Point mutations in a minibinder against a Paraburkholderia response regulatory domain

The target is a response regulatory domain-containing protein from Paraburkholderia.

Target sequence: MATRFRAIDGVEIAGEAEESGAALAGIDATGADVVVVDFRLTGGTGLEVLHSLAHSTSPVITIVLTNHSGAGFRQACLAAGAQYFFDKTSEFDLACDTIKRIAHERCARGLNYTGVHHV

Starting binder sequence: MEEVMRRLRRFPPSRPYRRIRRLYRKFKHDPPLLAVVRAMALAMLRGEADDEPDRPFFIRRRPQ

Backbone model:
């Protein structure tokens, strides 16, 4: 999954994790702008990450990228705090465009949203 | 969600059931997250599961 995004201009993969605690620690340590989650049935890590970020003041943007795209599922993810939802088969280019735009907006503002420079 | 949980329990040995039960117990008081858990459980019942653990990945802007 992550290898499909390594060619996006202006961004880089800062890391990945299989456990929510490690994911949240890595997001913080790397100053990530975006986290991409897929709610596959084999895990709950993405859902736990989404929950934690949605109940925090973190400026990290959560994007759900998944093969499961029923209208009820999309709305549930957005209501749970995801800012974007994309079908990873038919909407991959839209996901890439969104990530590039987020990176551009944050670069243009000269901001680090880890809280160090936002007081 | 109770009906979905009852249907999942009927699949012994039910690693998918135990996983969804854990998520349900954790998020049952958060309606948006509970709706996501329900959608995941329904996908399992339709046989749409895979065996790979999810791996959230994080992206940052490159230093200019």
């Amino acid at each position: 999954m992550a290898t499909r995004f390594r060619a996006i201009d202006g961004v880089e993969i800062a890391g990945e994790a299989e456990e929510s605690g490690a994911a949240l620690a890595g997001i913080d340590a790397t100053g990530a702008d975006v986290v991409v989650v897929d709610f596959r049935l084999t895990g709950g890590t993405g859902l736990e990450v989404l929950h934690s970020l949605a109940h925090s003041t973190s400026p990290v943007i959560t994007i759900v990228l998944t093969n499961h795209s029923g209208a009820g599922f999309r709305q549930a993810c957005l209501a749970a705090g995801a800012q974007y939802f994309f079908d990873k088969t038919s909407e991959f280019d839209l996901a890439c465009d969104t990530i590039k735009r987020i990176a551009h907006e944050r670069c243009a503002r000269g901001l680090n949203y880890t809280g160090v420079h936002h007081v | 969600m109770e009906e979905v949980m009852r249907r999942l329990r009927r699949f012994p040995p039910s690693r998918p059931y135990r996983r969804i039960r854990r998520l349900y117990r954790k998020f049952k008081h958060d309606p948006p997250l509970l709706a996501v858990v329900r959608a995941m459980a329904l996908a399992m019942l339709r046989g749409e599961a895979d065996d790979e653990p999810d791996r959230p990945f994080f992206i940052r802007r490159r230093p200019q």

All structures and outcomes described here are computed predictions, and none has been checked by experiment.

Introducing Lys26Arg into the starting binder leaves its predicted affinity for the target about the same. Lys26, in the binder's second helix, forms a salt bridge with target Glu48, and arginine makes the same pairing. Either positive side chain appears to serve, and the starting design remains the current lead.

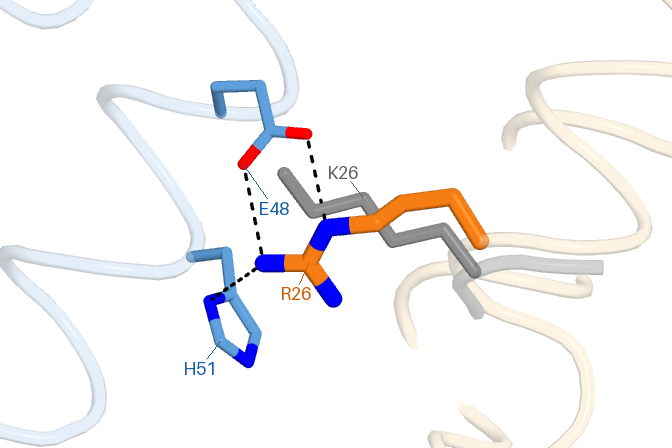
Binder Lys26Arg with target Glu48 and His51, showing the old side chain in gray, the new one in orange and target residues in blue. In every panel, a dashed line is a polar contact in that particular model; the text counts only contacts that most of the models share.

Swapped into the current lead, the Leu33Glu mutation severely impairs predicted binding. Leu33, in the binder's third helix, rests against target Leu47, His51 and Ala80. The glutamate candidate cannot be placed reliably on the target, so its contacts are unknown. A charge beside this largely nonpolar patch may be costly in the starting sequence, but there is no dependable structure to support that reading.

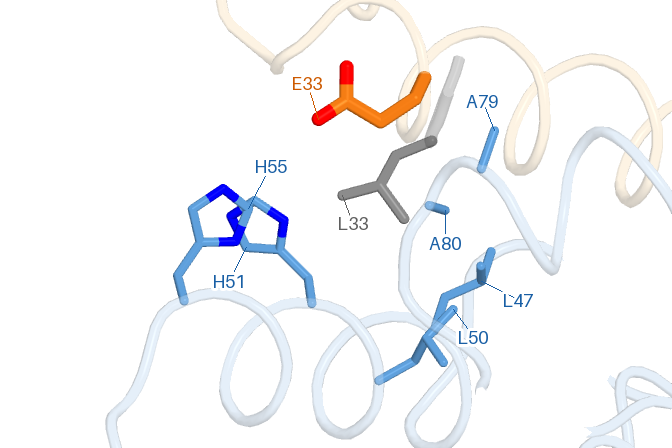
Binder Leu33Glu with target Leu47, His51, Ala79 and Ala80.

Arg61His on the binder leaves modelled binding level with the current lead. Arg61, in the binder's strand, hydrogen bonds through its backbone to target Asp33, lies against target Ala103 and Cys107, and bonds to the backbone of target Leu111. Histidine gives up the Leu111 bond but keeps the rest, adding a side-chain hydrogen bond to target Asp33 and contact with target Arg106. Binder Glu52 also loses its backbone bond to target Thr42. The gains and losses seem to cancel, and arginine is retained.

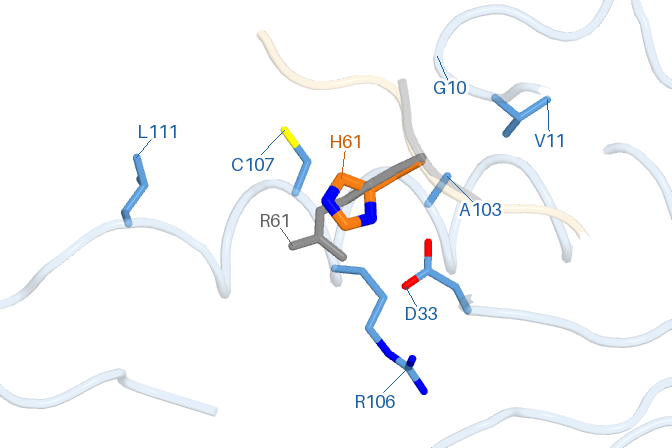
Binder Arg61His with target Asp33, Ala103, Arg106, Cys107 and Leu111.

The Pro56Gln variant is predicted to bind about as well as the current lead. Pro56, in the binder loop just before the strand, makes a backbone hydrogen bond with target Ala17 and touches target Val37 and Thr45. Glutamine preserves the backbone bond, shifts its packing to target Ala23 and Val49, and hydrogen bonds to Thr45. This looks like an even exchange, and proline stays.

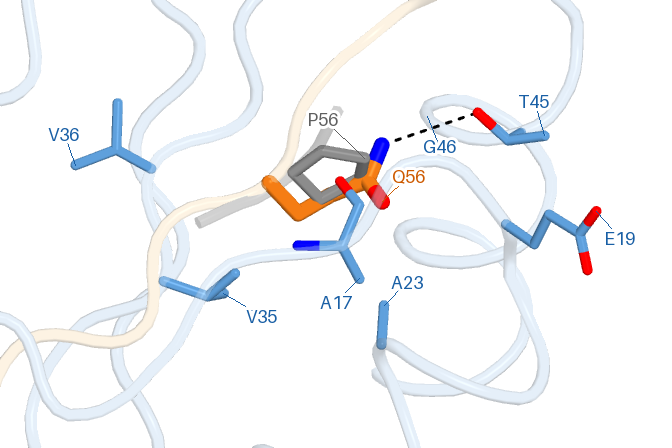
Binder Pro56Gln with target Ala17, Ala23 and Thr45.

For the Asp51Glu variant, computed affinity relative to the current lead stays level. This binder loop residue only grazes target Thr42 in either form. A longer side chain of the same charge has little to act on here, and the mutation is not kept.

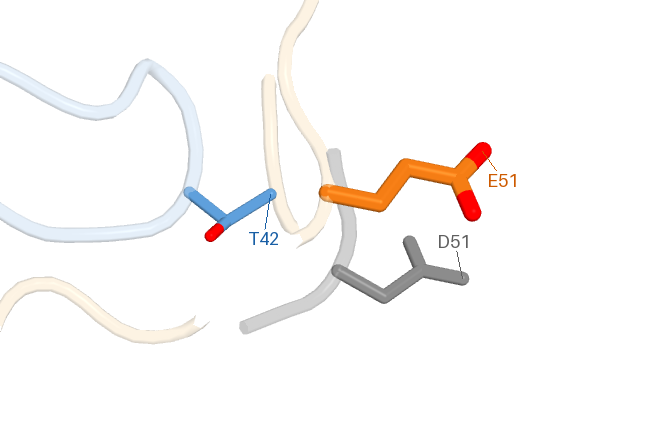
Binder Asp51Glu with target Thr42.

Introducing Arg61Tyr into the binder lowers its predicted affinity. Tyrosine keeps the backbone bond to target Asp33 and the contact with target Ala103, and it reaches target Gly10, but it leaves target Cys107 and Leu111. Its neighbors also lose packing, binder Arg60 against target Glu12 and Ala14, and binder Arg62 against target Val11. Since histidine is tolerated, the likely problem is that this larger ring unsettles the end of the strand.

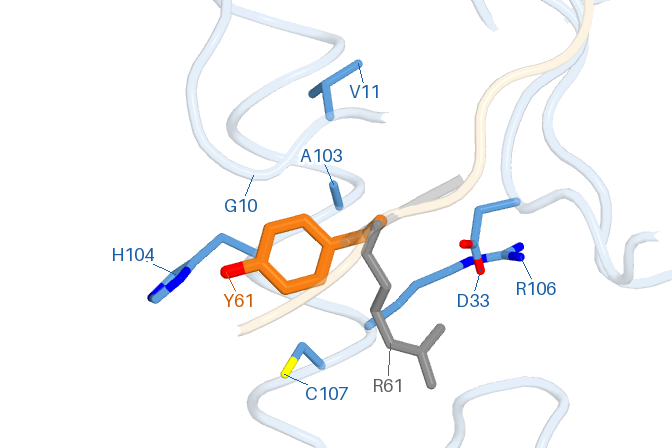
Binder Arg61Tyr with target Gly10, Asp33, Ala103 and Cys107.

Swapped into the current lead, the Arg19Thr mutation greatly boosts predicted binding. Arg19, in the binder's second helix, hydrogen bonds to the backbone of target Leu41 and Thr42 and leans on Thr42. Threonine keeps the bond to Leu41 and fits against target Leu41 and Gly43. Around it, binder Pro16 and Ile20 now reach target Leu41, and binder Arg15 meets target Thr42. The shorter side chain probably lets the helix settle against this target loop while still offering a hydroxyl to its backbone. This candidate becomes the current lead.

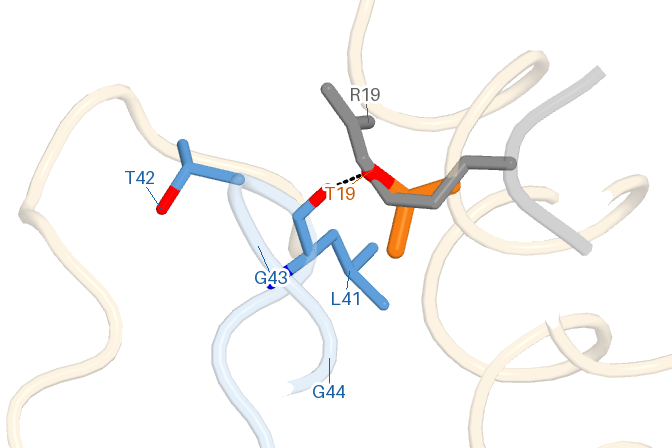
Binder Arg19Thr with target Leu41, Thr42, Gly43 and Gly44.

Leu33Glu on the binder, now alongside Thr19, brings predicted binding above that of the current lead. In this background binder Leu33 touches only target His51 and Ala80. Glutamate keeps both, reaches target Leu47 and hydrogen bonds to His51, which suggests that its stem supplies packing while its carboxylate engages the ring. Elsewhere, binder Asp54 gains a bond to the backbone of target Arg40, while binder Leu23 and Arg61 lose contact with target Leu47 and Arg106, respectively.

The same mutation is strongly unfavorable with binder Arg19 present, so its value depends on context, perhaps on how the helices are seated. The candidate carrying Arg19Thr and Leu33Glu becomes the current lead.

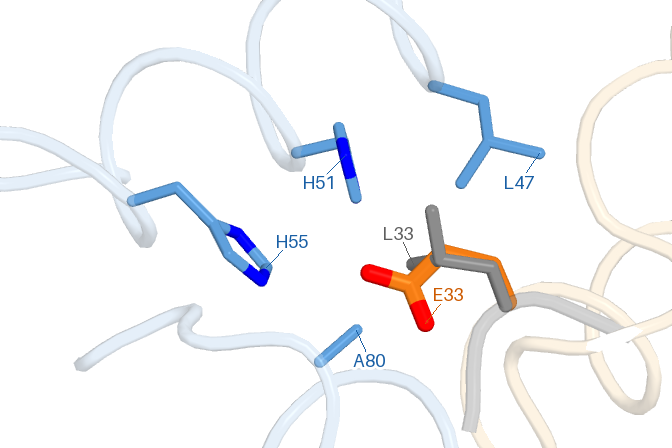
Binder Leu33Glu with target Leu47, His51, His55 and Ala80.

The Thr19Met variant is predicted to bind far worse than the current lead. Methionine still lies against target Leu41 and Gly43 and extends to target Gly44, but it cannot donate threonine's hydrogen bond to the Leu41 backbone. Binder Asp54 also loses its bonds to target Arg40 and Thr42. Arginine offers the Leu41 bond but is long, so this site seems to favor a side chain that is both compact and able to donate a hydrogen bond.

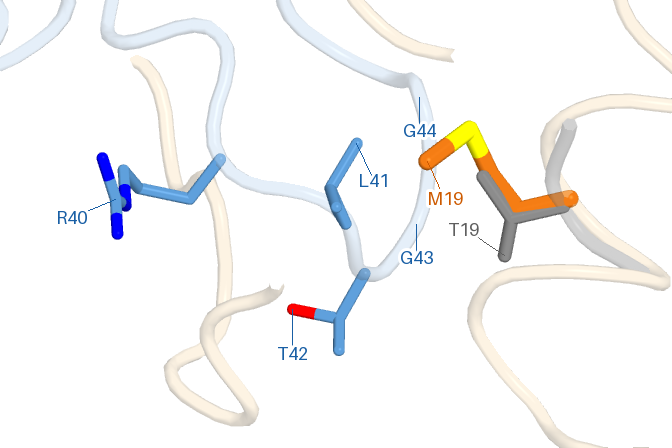
Binder Thr19Met with the target loop from Arg40 to Gly44.

For the Ala39Leu variant, expected affinity falls sharply relative to the current lead. Ala39, in the binder's third helix, sits against target Phe73. No trustworthy arrangement of the complex emerges with leucine. One possibility is that the space beside the aromatic ring takes a methyl group but not a much larger branched chain.

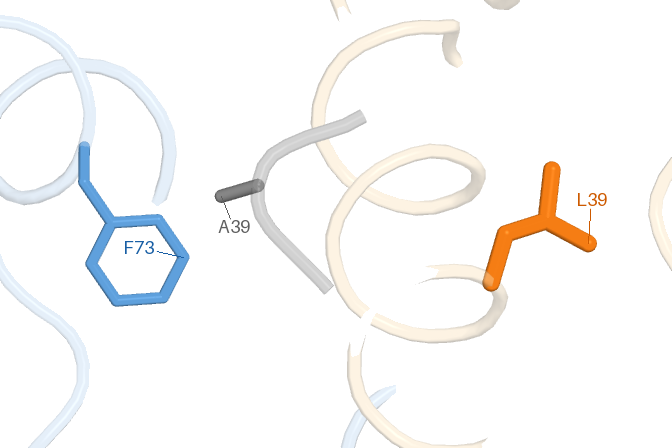
Binder Ala39Leu, overlaid on the earlier design's pose, with target Phe73.

Introducing Glu33Phe into the binder lowers its modelled affinity. Phenylalanine covers target Leu47, His51 and Ala80 as glutamate does, and it extends to target Leu50 and His55, but the hydrogen bond to His51 is gone. The broader nonpolar contact apparently does not repay the loss of that polar interaction, and glutamate stays.

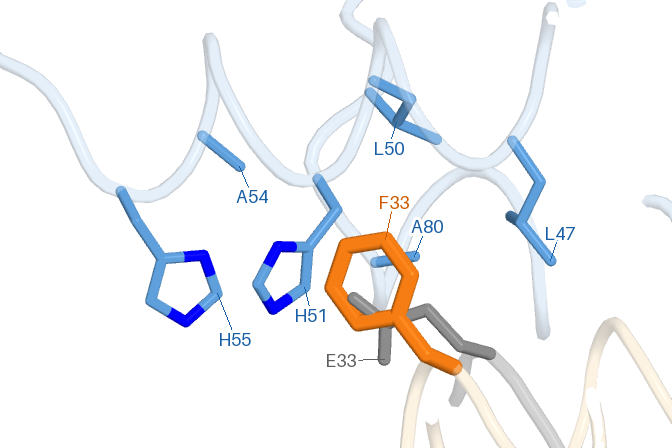
Binder Glu33Phe with target Leu47, Leu50, His51, His55 and Ala80.

Swapped into the current lead, the Leu23Ile mutation greatly weakens predicted binding. Leu23, in the binder's second helix, lies over target Gly44, and the position of the isoleucine candidate on the target is too uncertain to interpret. The two side chains are equal in size, so shape is the likelier cause. Isoleucine branches next to the backbone, which may fit poorly where a helix closely approaches a glycine.

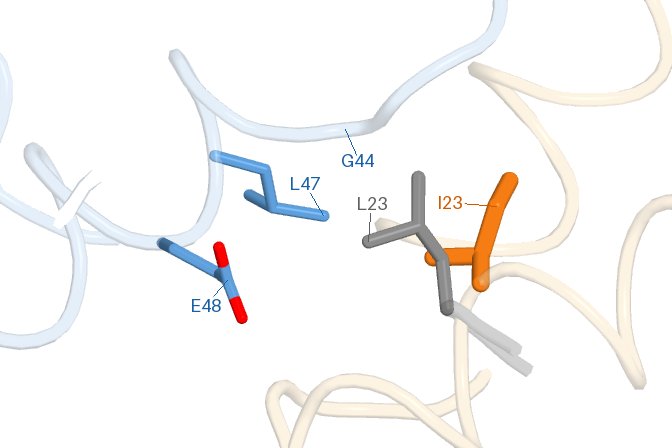
Binder Leu23Ile with target Gly44, Leu47 and Glu48.

Lys26Gln on the binder leaves computed binding essentially unchanged. The salt bridge to target Glu48 disappears, and glutamine makes only marginal contact with that residue. Together with the arginine result, this suggests that binder position 26 contributes little, possibly because binder Arg22 also pairs with Glu48. The current lead keeps lysine.

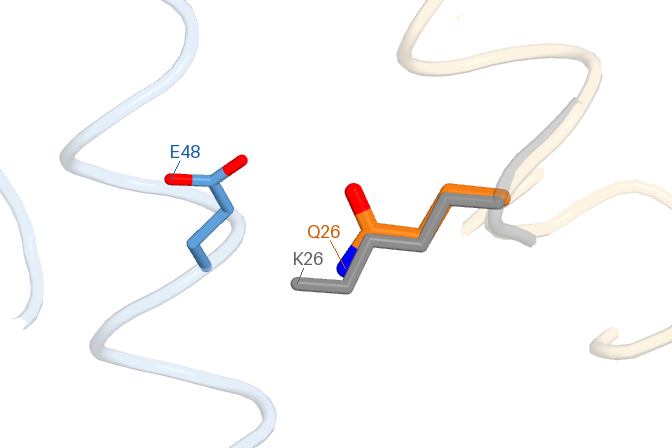
Binder Lys26Gln with target Glu48.

The Phe58Tyr variant is expected to bind about as well as the current lead. Phe58, in the binder's strand, pairs its backbone with target Ala14 and Gly15 and nestles against target Glu16, Ala23, Gly26 and Ile27. Tyrosine preserves the pairing and most of the packing, trading target Ala23 for target Ala32 and Val35. The hydroxyl seems to be accommodated without benefit, and the mutation is not carried forward.

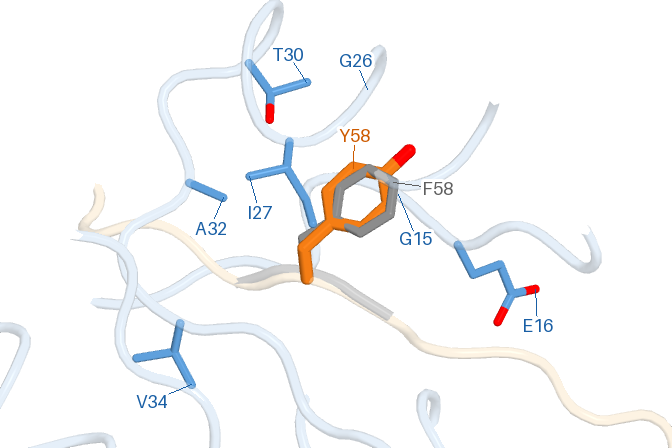
Binder Phe58Tyr with target Gly15, Glu16, Gly26, Ile27 and Ala32.

For the Pro56Leu variant, predicted affinity falls relative to the current lead. Leucine retains proline's contacts with target Ala17, Val37 and Thr45 and adds target Val35 and Val49. However, binder Pro16 and Thr19 lose their hold on target Leu41, with Thr19 moving to target Thr42. Fitting leucine here may displace the binder enough to disturb the second helix, outweighing the local gain.

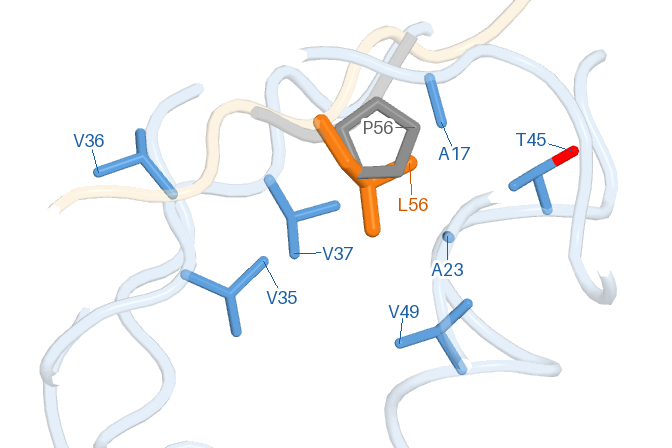
Binder Pro56Leu with target Ala17, Val35, Val37, Thr45 and Val49.

Introducing Leu23Phe into the binder sharply lowers its computed affinity. The ring reaches beyond target Gly44 to target Leu47 and Glu48, but binder Thr19 loses contact with target Gly43, and binder Glu33 with target Leu47. The extra bulk plausibly pushes these neighbors away from the target. As isoleucine also fares badly, the site appears to depend on leucine's particular shape more than on hydrophobicity alone.

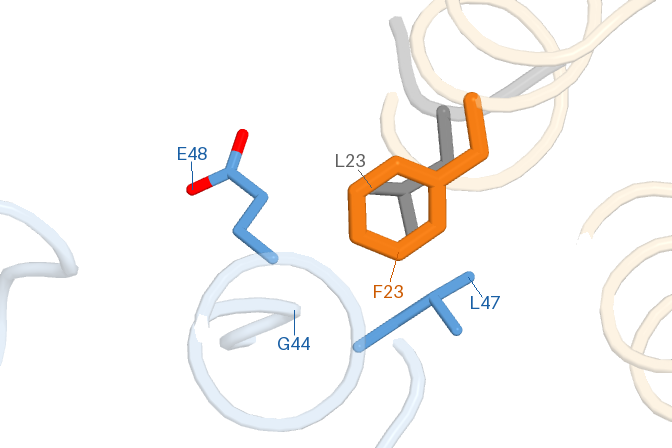
Binder Leu23Phe with target Gly44, Leu47 and Glu48.

Swapped into the current lead, the Pro56Arg mutation strongly impairs modelled binding. Arginine keeps the backbone bond with target Ala17, hydrogen bonds to target Thr45 and the backbone of target Glu18, and touches target Val49. Proline's packing against target Val37 and Thr45 is lost, and binder Asp54 gives up its backbone bond to target Thr42 and its packing against Thr45. Glutamine makes a partly similar trade without penalty in the starting design, so arginine's length or charge may be responsible, although the backgrounds differ.

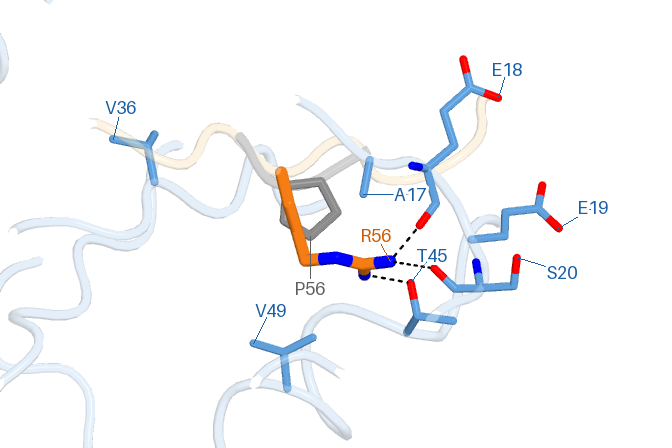
Binder Pro56Arg with target Ala17, Glu18, Thr45 and Val49.

Phe58Trp on the binder leaves predicted binding on a par with the current lead. Tryptophan keeps phenylalanine's contacts, spreads onto target Ala17, Ala32 and Val35, and hydrogen bonds to target Thr30 and the backbone of target Gly26. The contacts do not explain why these additions bring no gain. The site seems to accept any of the three aromatic residues, and phenylalanine is retained.

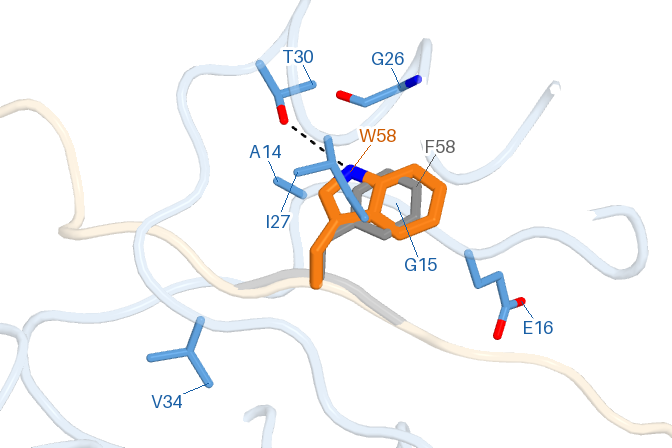
Binder Phe58Trp with target Ala14, Gly15, Gly26, Ile27 and Thr30.

The Glu52Asp variant is predicted to bind about as well as the current lead. Glu52, in the binder's loop, rests against target Arg40 and hydrogen bonds through its backbone to target Thr42. Aspartate keeps that bond and forms a salt bridge with Arg40, while binder Arg22 loses its bond to the backbone of target Gly43. The new bridge may add little because binder Asp50 already pairs with Arg40, and the mutation is not adopted.

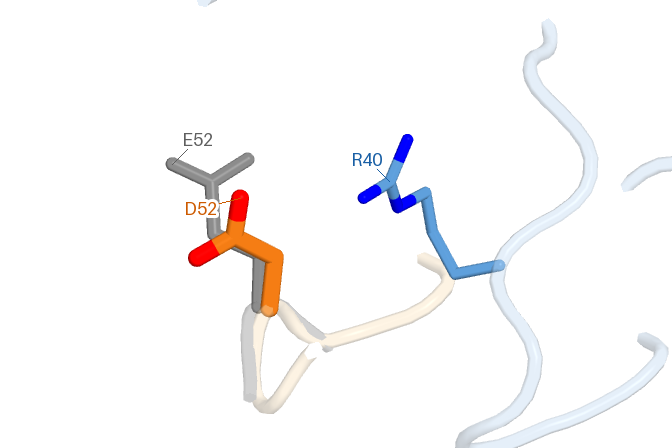
Binder Glu52Asp with target Arg40.

The best design overall carries Arg19Thr and Leu33Glu. It is predicted to bind far better than the starting design, and its interface is modelled with confidence.

Final binder sequence: MEEVMRRLRRFPPSRPYRTIRRLYRKFKHDPPELAVVRAMALAMLRGEADDEPDRPFFIRRRPQ

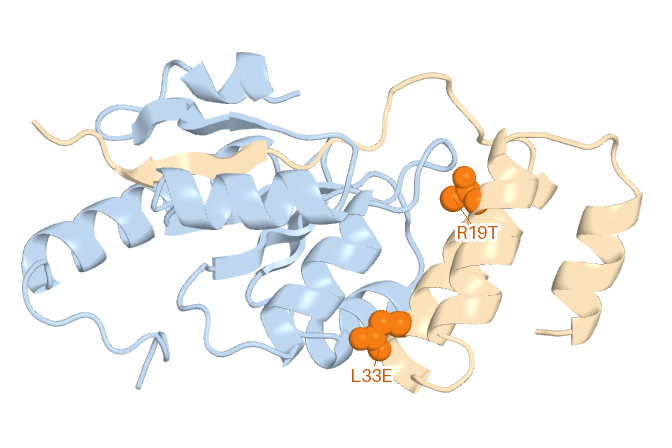
The final complex, with the target in pale blue, the binder in pale orange and the side chains introduced by Arg19Thr and Leu33Glu as orange spheres.

The predictions favor a binder whose helices fit closely around the target loop from Leu41 to Gly44 and the helix that follows it. Binder position 19 does best with a short hydrogen bond donor, threonine, and much less well with long arginine or methionine. With Thr19 in place, binder position 33 favors glutamate, which bonds to target His51, over leucine or phenylalanine. Binder position 23 favors leucine over target Gly44, and position 39 a small alanine against target Phe73.

The rest of the modelled interface comes from the binder's loop and strand. Binder Asp50 and Asp54 engage the target from Arg40 to Gly46, and binder residues 56 to 62 make a run of backbone hydrogen bonds, with Phe57 and Ile59 adding nonpolar packing that no mutation probes. Proline suits binder position 56, where glutamine is also tolerated in the starting design. Position 58 accepts phenylalanine, tyrosine or tryptophan, position 61 accepts arginine or histidine, and positions 26, 51 and 52 are indifferent to the substitutions tried.

On the binder, the predictions disfavor isoleucine or phenylalanine at 23, leucine at 39, leucine or arginine at 56, and tyrosine at 61. Several of these gain contacts of their own while other residues lose theirs, so a substitution is best judged across the whole interface and in the sequence that will carry it.